Designing a minibinder for the phosphatase Stp

The target is Stp, a serine/threonine phosphatase from Bacillota.

Target sequence, possibly one domain of the protein: MKCAYGSNVGSLRKVNQDAYLAATIKNVDRISYVFAVADGLGGHRSGEIASRTAVDFIKNNLSGIKNYFDPEEMMSFVKSINLELKKIGDDEPARLGMATTLTMCIVDGNYLCICHVGDSRTYSITADEIIRLTKDHSLVQILVDEGKITQEEAEIHPQKNVITRALGTDNSVNVDFYRYEINPQATYLICSDGLFNMVCDQDIKTVVMENSLEDAAKKLIDLANINGGKDNITVVLFKPLEGVPNAQ

Starting binder sequence: MRLYFKDDKERVERFLEQLKKFILEDKIDKGSVAKYVAEDEDGRAFLILYVPPEGFPKFIEIIFEEYLRR

Modelled complex:
């Protein structure tokens, strides 16, 4: 796997409450990869603590998982993150209500699994198309699913930033699990809403397809800031190492 | 159902004012409790709102109508 990443506070914020992870998981006979974005929520820097705690928990504990493609095992792992965050919030009055989104991608062999809570996103990007692999846990997505608004209307909705799931505030959480075969022609992007609220899907695709991974990560952040930089901006790009020549 | 706002203080306060109006007009059950957690120095506010399942269809209608009025 080849990866690049970036995280920026944006143009209007002084504190970056996003966190990300890009790491290898060395097993006895193979290497797996983990990529994650967490978008922290809460005042008094509680969001920063929540997102950091989530990615640190993954880094410290993911090697204990026996089967990354078992939905029950992976959802239980994320529910353990939820309980760890809730314990911190319950034990410290200043941290009451601290929370985070989480989108975690694991690559093992030719397969990708995704655990997802909130409205951070994973995209699959090729020359031909950009596809959202995760469904936002958001109020506007409920309206889209019920046929009350279109996806385009959701993107400009005044309540587009209201999410319906997060880690850390309740003993239970519903976790979405996705399983895909890796497309060797795709570049994958995990991002926080600071990117896609400022940069449309077509412009994301163009930047990703026209640049190296490293330059794409930087240019996506720069473009989000040029377009307003209203929130913290986090991107993680990854793609298969293939025999296809890199002419860019 | 829980709703989490991760937004500017102004936008969260605007939503809270709209919610209070809907409760006063009996459009949303009084058991829907907004919890305003905190504000940081960047003006980011965090709100958790609990909407009982029986009230959620009405809540969705109100949010949809508000969108149409923009």
């Amino acid at each position: 796997m080849k990866c690049a990443y970036g995280s920026n506070v944006g143009s209007l914020r002084k504190v970056n409450q996003d966190a990300y992870l890009a790491a290898t998981i060395k097993n006895v006979d193979r290497i797996s990869y983990v990529f994650a974005v967490a978008d922290g929520l809460g005042g008094h820097r509680s969001g920063e603590i929540a997102s950091r705690t989530a990615v640190d928990f993954i880094k410290n504990n993911l090697s204990g998982i026996k089967n990354y493609f078992d939905p029950e095992e992976m959802m239980s792992f994320v529910k353990s993150i939820n309980l760890e965050l809730k314990k911190i919030g319950d034990d410290e009055p200043a941290r009451l209500g601290m929370a985070t989104t989480l989108t975690m991608c694991i690559v093992d062999g030719n397969y990708l699994c995704i655990c997802h809570v909130g409205d951070s996103r994973t995209y699959s990007i090729t020359a031909d198309e950009i596809i959202r692999l995760t469904k936002d846990h958001s109020l506007v997505q409920i309206l889209v699913d019920e046929g009350k608004i279109t996806q385009e209307e959701a993107e400009i909705h005044p309540q587009k930033n209201v999410i319906t799931r997060a880690l850390g505030t309740d003993n239970s959480v519903n976790v979405d699990f996705y399983r895909y075969e890796i497309n060797p022609q795709a570049t994958y992007l995990i991002c926080s809403d600071g990117l896609f609220n400022m940069v449309c899907d077509q412009d994301i695709k163009t930047v990703v397809m026209e640049n190296s991974l490293e330059d794409a990560a930087k240019k996506l952040i720069d473009l989000a800031n040029i377009n307003g930089g209203k929130d913290n901006i986090t991107v993680v790009l990854f793609k298969p190492l293939e025999g296809v020549p890199n002419a860019q | 159902m829980r709703l989490y706002f991760k937004d500017d203080k102004e936008r969260v306060e605007r939503f809270l004012e709209q919610l209070k109006k809907f409760i006063l007009e009996d459009k949303i059950d009084k058991g829907s409790v907004a919890k305003y957690v905190a504000e940081d120095e960047d003006g980011r506010a965090f709100l958790i709102l609990y909407v009982p399942p029986e009230g959620f269809p009405k809540f969705i209608e109100i949010i949809f109508e508000e969108y149409l009025r923009r």

The site on Stp includes a loop from His157 to Asp170, a greasy helical patch around Leu139 and Ile142, and a charged region containing Arg13, Asp39 and Asp231. The 70-residue binder lays its first strand along the loop and its second helix over the patch. Substitutions are always in the binder, and residues numbered above 70 always belong to the target.

All structures and effects on binding here are computed, not measured. Each step modifies the current lead, the best design so far.

1. Histidine in place of Arg2, arginine in place of Lys6, glycine in place of Asp42 and threonine in place of Arg44 are together predicted to be neutral. Arg6 gains salt bridges to target Asp39 and Asp231, but positions 2 and 44 lose theirs to Asp170 and Asp231, and position 42 drops a hydrogen bond to target Lys14. Gains and losses may cancel, and the starting design remains the lead.

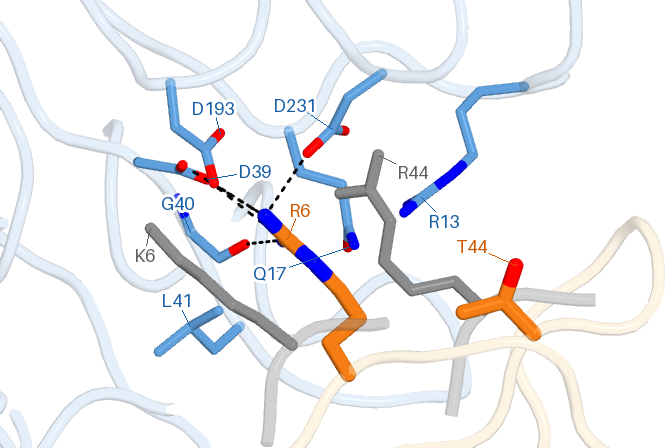
Arginine in place of Lys6 and threonine in place of Arg44, with old side chains gray, new ones orange, and target residues including Arg13, Asp39 and Asp231 blue. The close-ups each come from a single predicted structure, whose polar contacts are dashed; the text follows the consensus of the predictions, so the two can differ.

2. With tryptophan in place of Tyr67, the design ranks about the same. The larger ring, on the second helix, stays against target His157 and trades Pro158 for Gln159, apparently an even exchange. It is not kept.

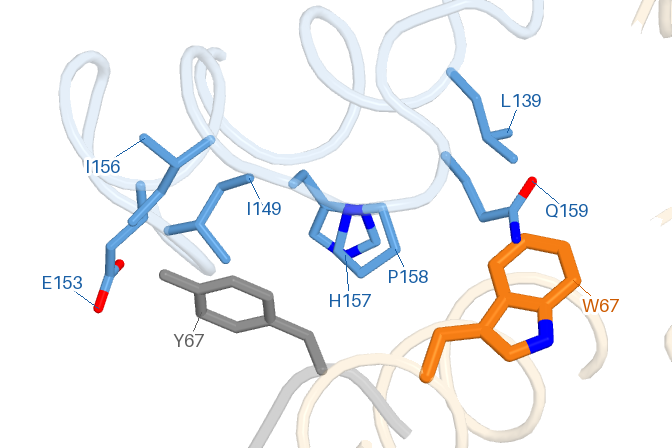
Tryptophan in place of Tyr67, near target His157, Pro158 and Gln159.

3. Glutamate in place of both Gln18 and Tyr67, glycine in place of Asp42 and proline in place of Arg70 are computed to be strongly unfavorable. The variant cannot be placed reliably on Stp. In the lead, Tyr67 and Arg70 rest against target Pro158 and Asp42 holds target Lys14, while Gln18 has no lasting contact. Disturbing separate anchors at once may be the problem.

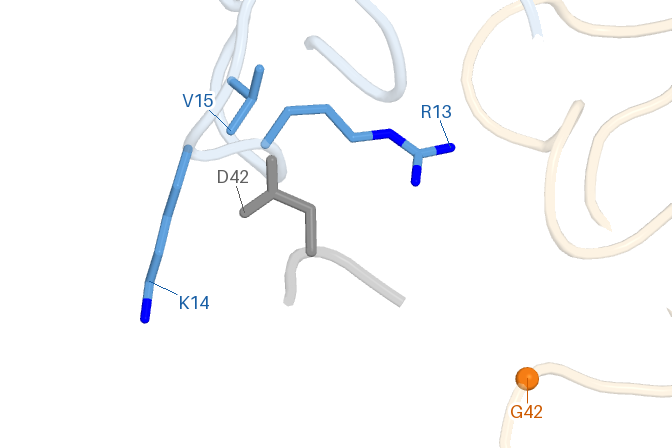
Glycine in place of Asp42, overlaid on the lead's pose beside target Arg13, Lys14 and Val15.

4. Phenylalanine in place of Tyr4 is expected to leave affinity unchanged, and the lead stays. The ring still nestles against the target's loop, and the backbone hydrogen bond with Ile163 survives. Removing the hydroxyl costs the hydrogen bond to Thr169, which therefore seems dispensable.

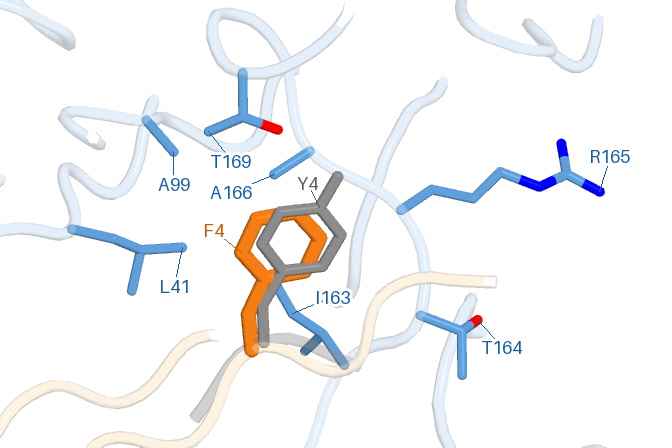
Phenylalanine in place of Tyr4, among target Ile163, Arg165, Ala166 and Thr169.

5. Lysine in place of Phe46 ranks worse. Phenylalanine, on the third strand, covers target Leu41 and Gly42, whereas lysine only grazes that leucine. Glycine leaves its backbone exposed, and a flat ring probably suits such a surface better than a flexible, charged chain.

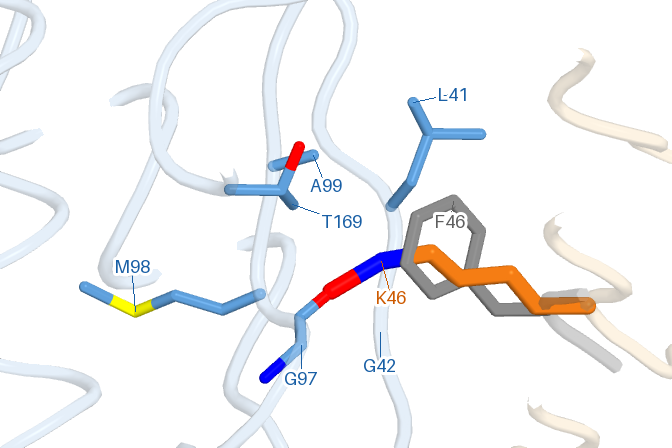
Lysine in place of Phe46, beside target Leu41 and Gly42.

6. Histidine in place of Arg2 is predicted to be beneficial, and this variant becomes the lead. The salt bridge to target Asp170 gives way to glancing contacts, while binder Tyr36 gains contact with Gly97 and binder Tyr67 leaves Pro158. These shifts do not readily explain the gain. In step 1, the accompanying substitutions may have masked it.

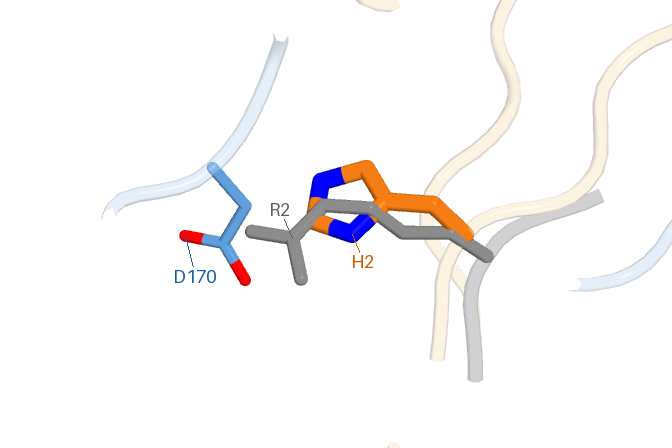
Histidine in place of Arg2, next to target Asp170.

7. Tyrosine in place of Leu3, phenylalanine in place of both Tyr4 and Asp42, and isoleucine in place of Tyr36 are expected to reduce affinity sharply. No trustworthy binding mode emerges. In the lead, Leu3 meets target Thr164, Tyr36 hydrogen-bonds to the Leu96 backbone, and Asp42 pairs with target Arg13. Phe4 is neutral alone, so suspicion falls on the others, which add bulk or remove polar groups.

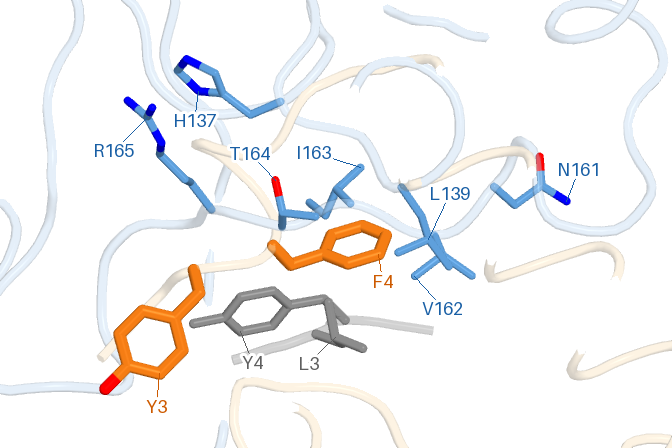
Phenylalanine in place of Tyr4 and tyrosine in place of Leu3, overlaid on the lead's pose near target Val162, Ile163 and Thr164.

8. A variant with threonine in place of Tyr4, lysine in place of Arg44 and valine in place of Leu68 ranks far worse, and its position on Stp is uncertain. Beforehand, Tyr4 lies snugly along the target's loop, Arg44 sits near the like-charged target Arg13, and Leu68 has no stable partner. Losing the ring is the likeliest cause, though this is not tested alone.

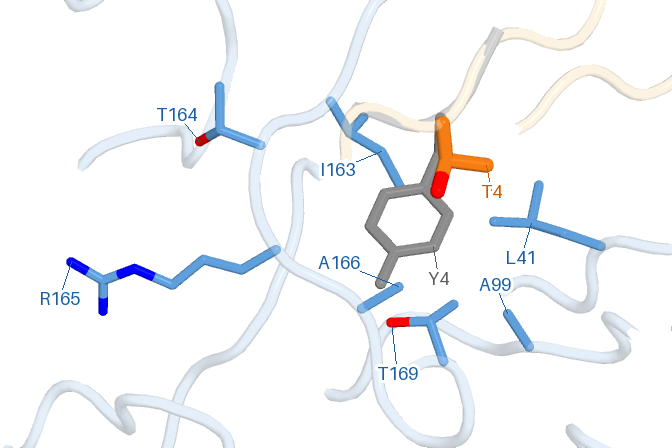
Threonine in place of Tyr4, with target Ile163, Ala166 and Thr169.

9. Phenylalanine in place of Tyr4, valine in place of Ile60, alanine in place of Ile62 and histidine in place of Phe64 are expected to enhance affinity greatly, and all are carried forward. On the second helix, position 60 moves from target Leu139 to Ile142 and position 64 from Leu143 to Lys148, while position 62 stays off the interface. Phe4 keeps its seat without the Thr169 hydrogen bond. Binder His2 and Lys6 gain hydrogen bonds to target Asp170 and the target Gly40 backbone, respectively, although binder Tyr36 loses its hold. Smaller helix side chains may let the binder settle better, but no single substitution can be credited.

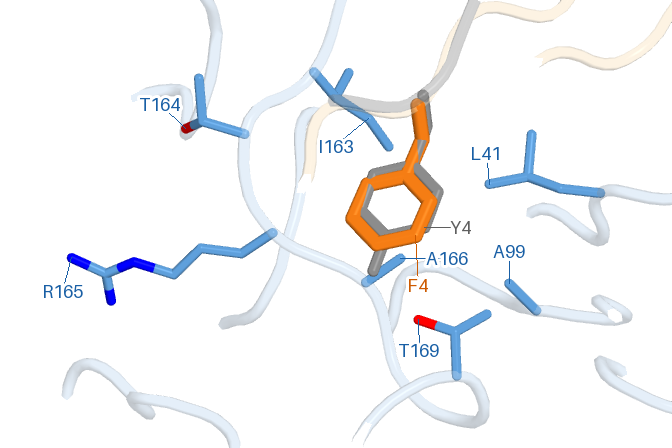
Phenylalanine in place of Tyr4, surrounded by target Ala99, Ile163, Arg165 and Thr169.

10. Isoleucine in place of Phe5, glutamate in place of Asp8, tyrosine in place of Lys35 and arginine in place of Tyr67 are predicted to be highly deleterious. Ile5 keeps target Val162 but loses Asn161, and Arg67 keeps His157 but loses Ile149 and Pro158. Glu8, despite its unchanged charge, misses the salt bridge to target Arg13. Position 35 has little contact either way. The losses plausibly add up.

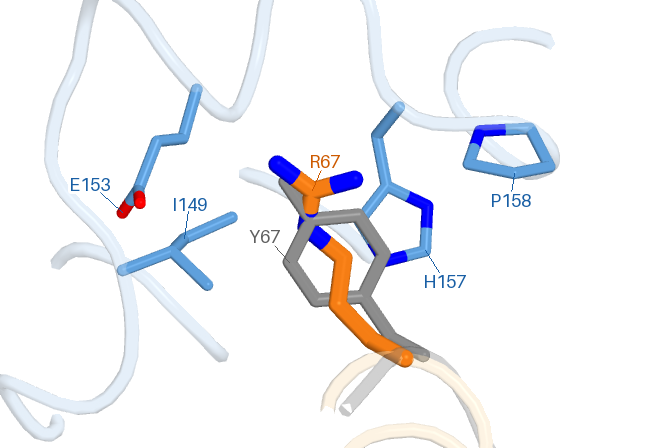
Arginine in place of Tyr67, near target Ile149, His157 and Pro158.

11. With valine in place of Ile23, aspartate in place of Val37 and tryptophan in place of Tyr67, the design ranks better and becomes the current lead. Trp67 retains target Ile149, His157 and Pro158 and extends to Glu153 and Ile156. Binder Asp37 and Lys35 settle against Leu96, while position 23 remains out of contact. Tryptophan, neutral in step 2, may fit better on the altered helix, or its companions may supply the gain.

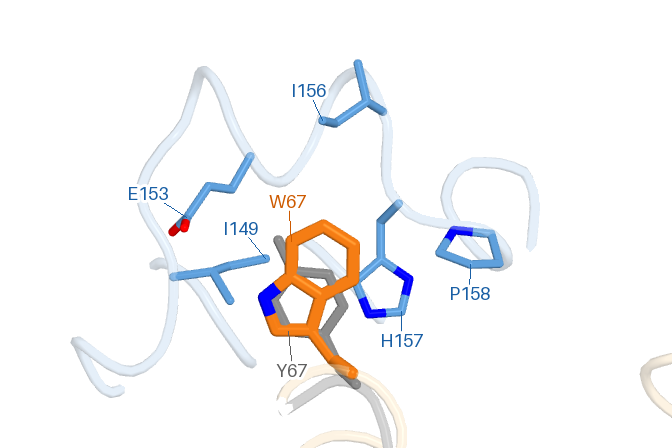
Tryptophan in place of Tyr67, with target Ile149, Glu153, Ile156, His157 and Pro158.

12. Glutamate in place of Asp8, leucine in place of both Phe15 and Phe46, and arginine in place of Tyr36 are computed to be very unfavorable. Glu8 again loses the bridge to target Arg13, and Leu15 slips away from Gln159. Leu46 still covers target Leu41 and Gly42, and position 36 still only brushes Leu96. Binder Lys6 also releases target Asp39 and Gly40, so a weakened polar network may be responsible.

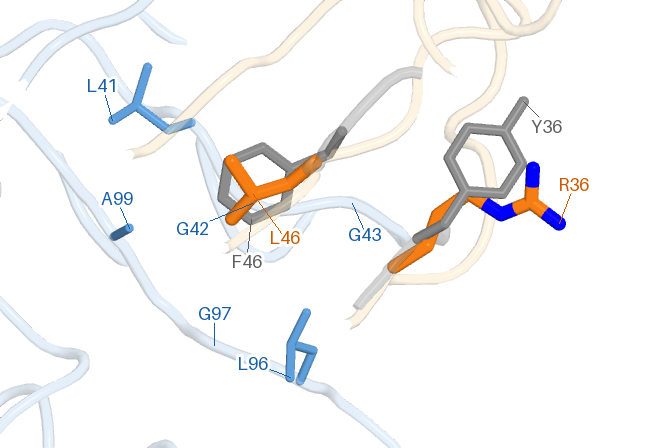
Leucine in place of Phe46 and arginine in place of Tyr36, near target Leu41, Gly42 and Leu96.

13. Arginine in place of Lys6, glutamate in place of Gly43 and threonine in place of Arg44 leave the ranking about level and are not adopted. Thr44 still touches target Arg13 but gives up bonds to target Val15, Asp231 and Asn232. Arg6 leaves target Gln17, Asp39 and Gly40 and takes over the Asp231 bridge, perhaps compensating. Glu43 finds no steady partner.

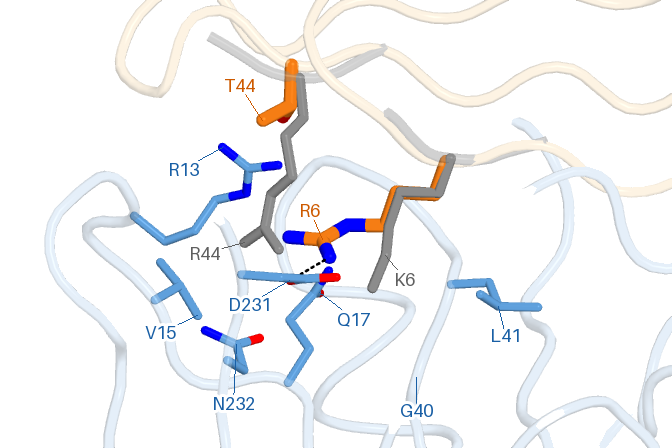
Arginine in place of Lys6 and threonine in place of Arg44, among target Arg13, Gln17, Asp231 and Asn232.

14. Arginine in place of Tyr36 is expected to reduce affinity. The tyrosine only skims target Leu96, and arginine makes no lasting contact. Elsewhere, binder Lys35 loses Leu96 and binder Arg44 its hydrogen bond to Asn232. The effect may be indirect, with the ring helping to position the second strand.

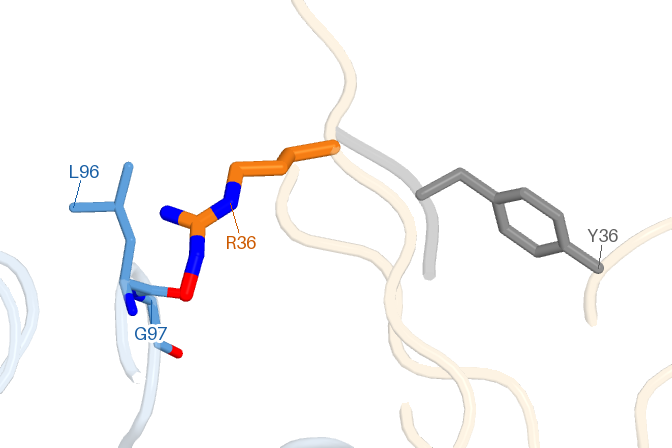
Arginine in place of Tyr36, beside target Leu96 and Gly97.

15. Methionine in place of Phe5, arginine in place of Lys6, glycine in place of Asp42 and glutamine in place of Arg70 are predicted to be neutral, so the lead stands. Met5 loses target Asn161, Gln70 draws back from Pro158, and Gly42 retains only a backbone hydrogen bond to target Arg13. In possible compensation, Arg6 bridges both target Asp39 and Asp231, and binder Asp7 and Phe15 gain contact with the target's loop.

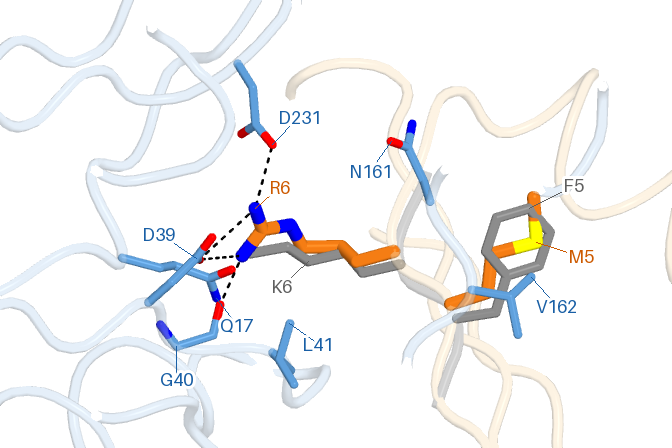
Arginine in place of Lys6 and methionine in place of Phe5, with target Asp39, Asn161, Val162 and Asp231.

16. Alanine in place of Met1, tyrosine in place of Phe46 and aspartate in place of Glu61 are computed to make little difference and are not kept. Ala1 no longer reaches target Thr164, while Asp61 preserves the salt bridge to Lys148. Tyr46 still covers target Leu41 and Gly42 and adds a hydrogen bond to the Gly97 backbone, suggesting room for a hydroxyl.

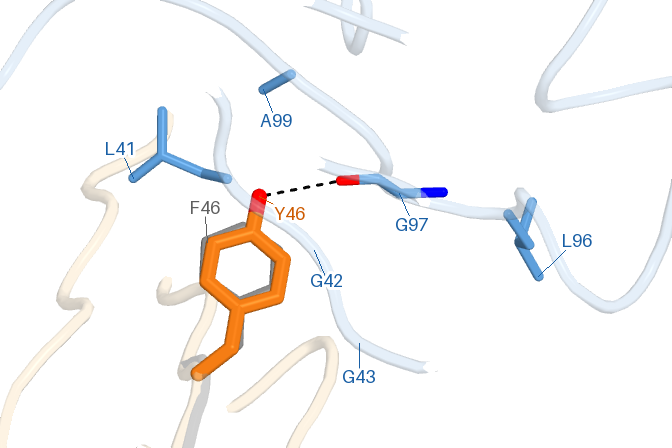
Tyrosine in place of Phe46, near target Leu41, Gly42 and Gly97.

The best design is the one from step 11, which also carries the substitutions of steps 6 and 9. It ranks far better than the start, and its interface is predicted with confidence.

Final binder sequence: MHLFFKDDKERVERFLEQLKKFVLEDKIDKGSVAKYDAEDEDGRAFLILYVPPEGFPKFVEAIHEEWLRR

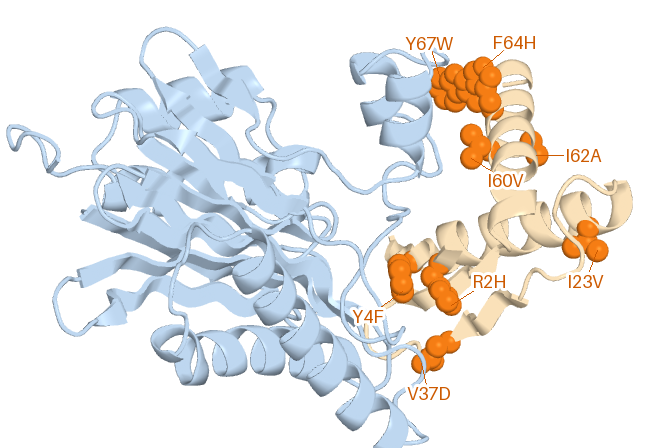
The final complex, with the target pale blue, the binder pale orange and side chains that differ from the start as orange spheres.

The predictions favor a binder whose first strand pairs with the backbone of target Ile163 and presents an aromatic ring at position 4, with no need for a hydroxyl. Histidine is preferred to arginine at position 2. They also favor phenylalanine or tyrosine at 46, over target Leu41 and Gly42, and tyrosine at 36. On the second helix, the smaller Val60, Ala62 and His64 do well as a group, and an aromatic residue at 67 suits target His157 and Pro158.

In the charged region, the modelled preference is for aspartate at 8, facing target Arg13, and lysine or arginine at 6, facing the target's aspartates. Binder Asp42 and Arg44 are well connected, yet appear replaceable in variants carrying Arg6. The clearest things to avoid are lysine at 46 and arginine at 36, each unfavorable alone. Threonine at 4, glutamate at 8 and charged residues at 67 also look risky, though they appear only alongside other substitutions.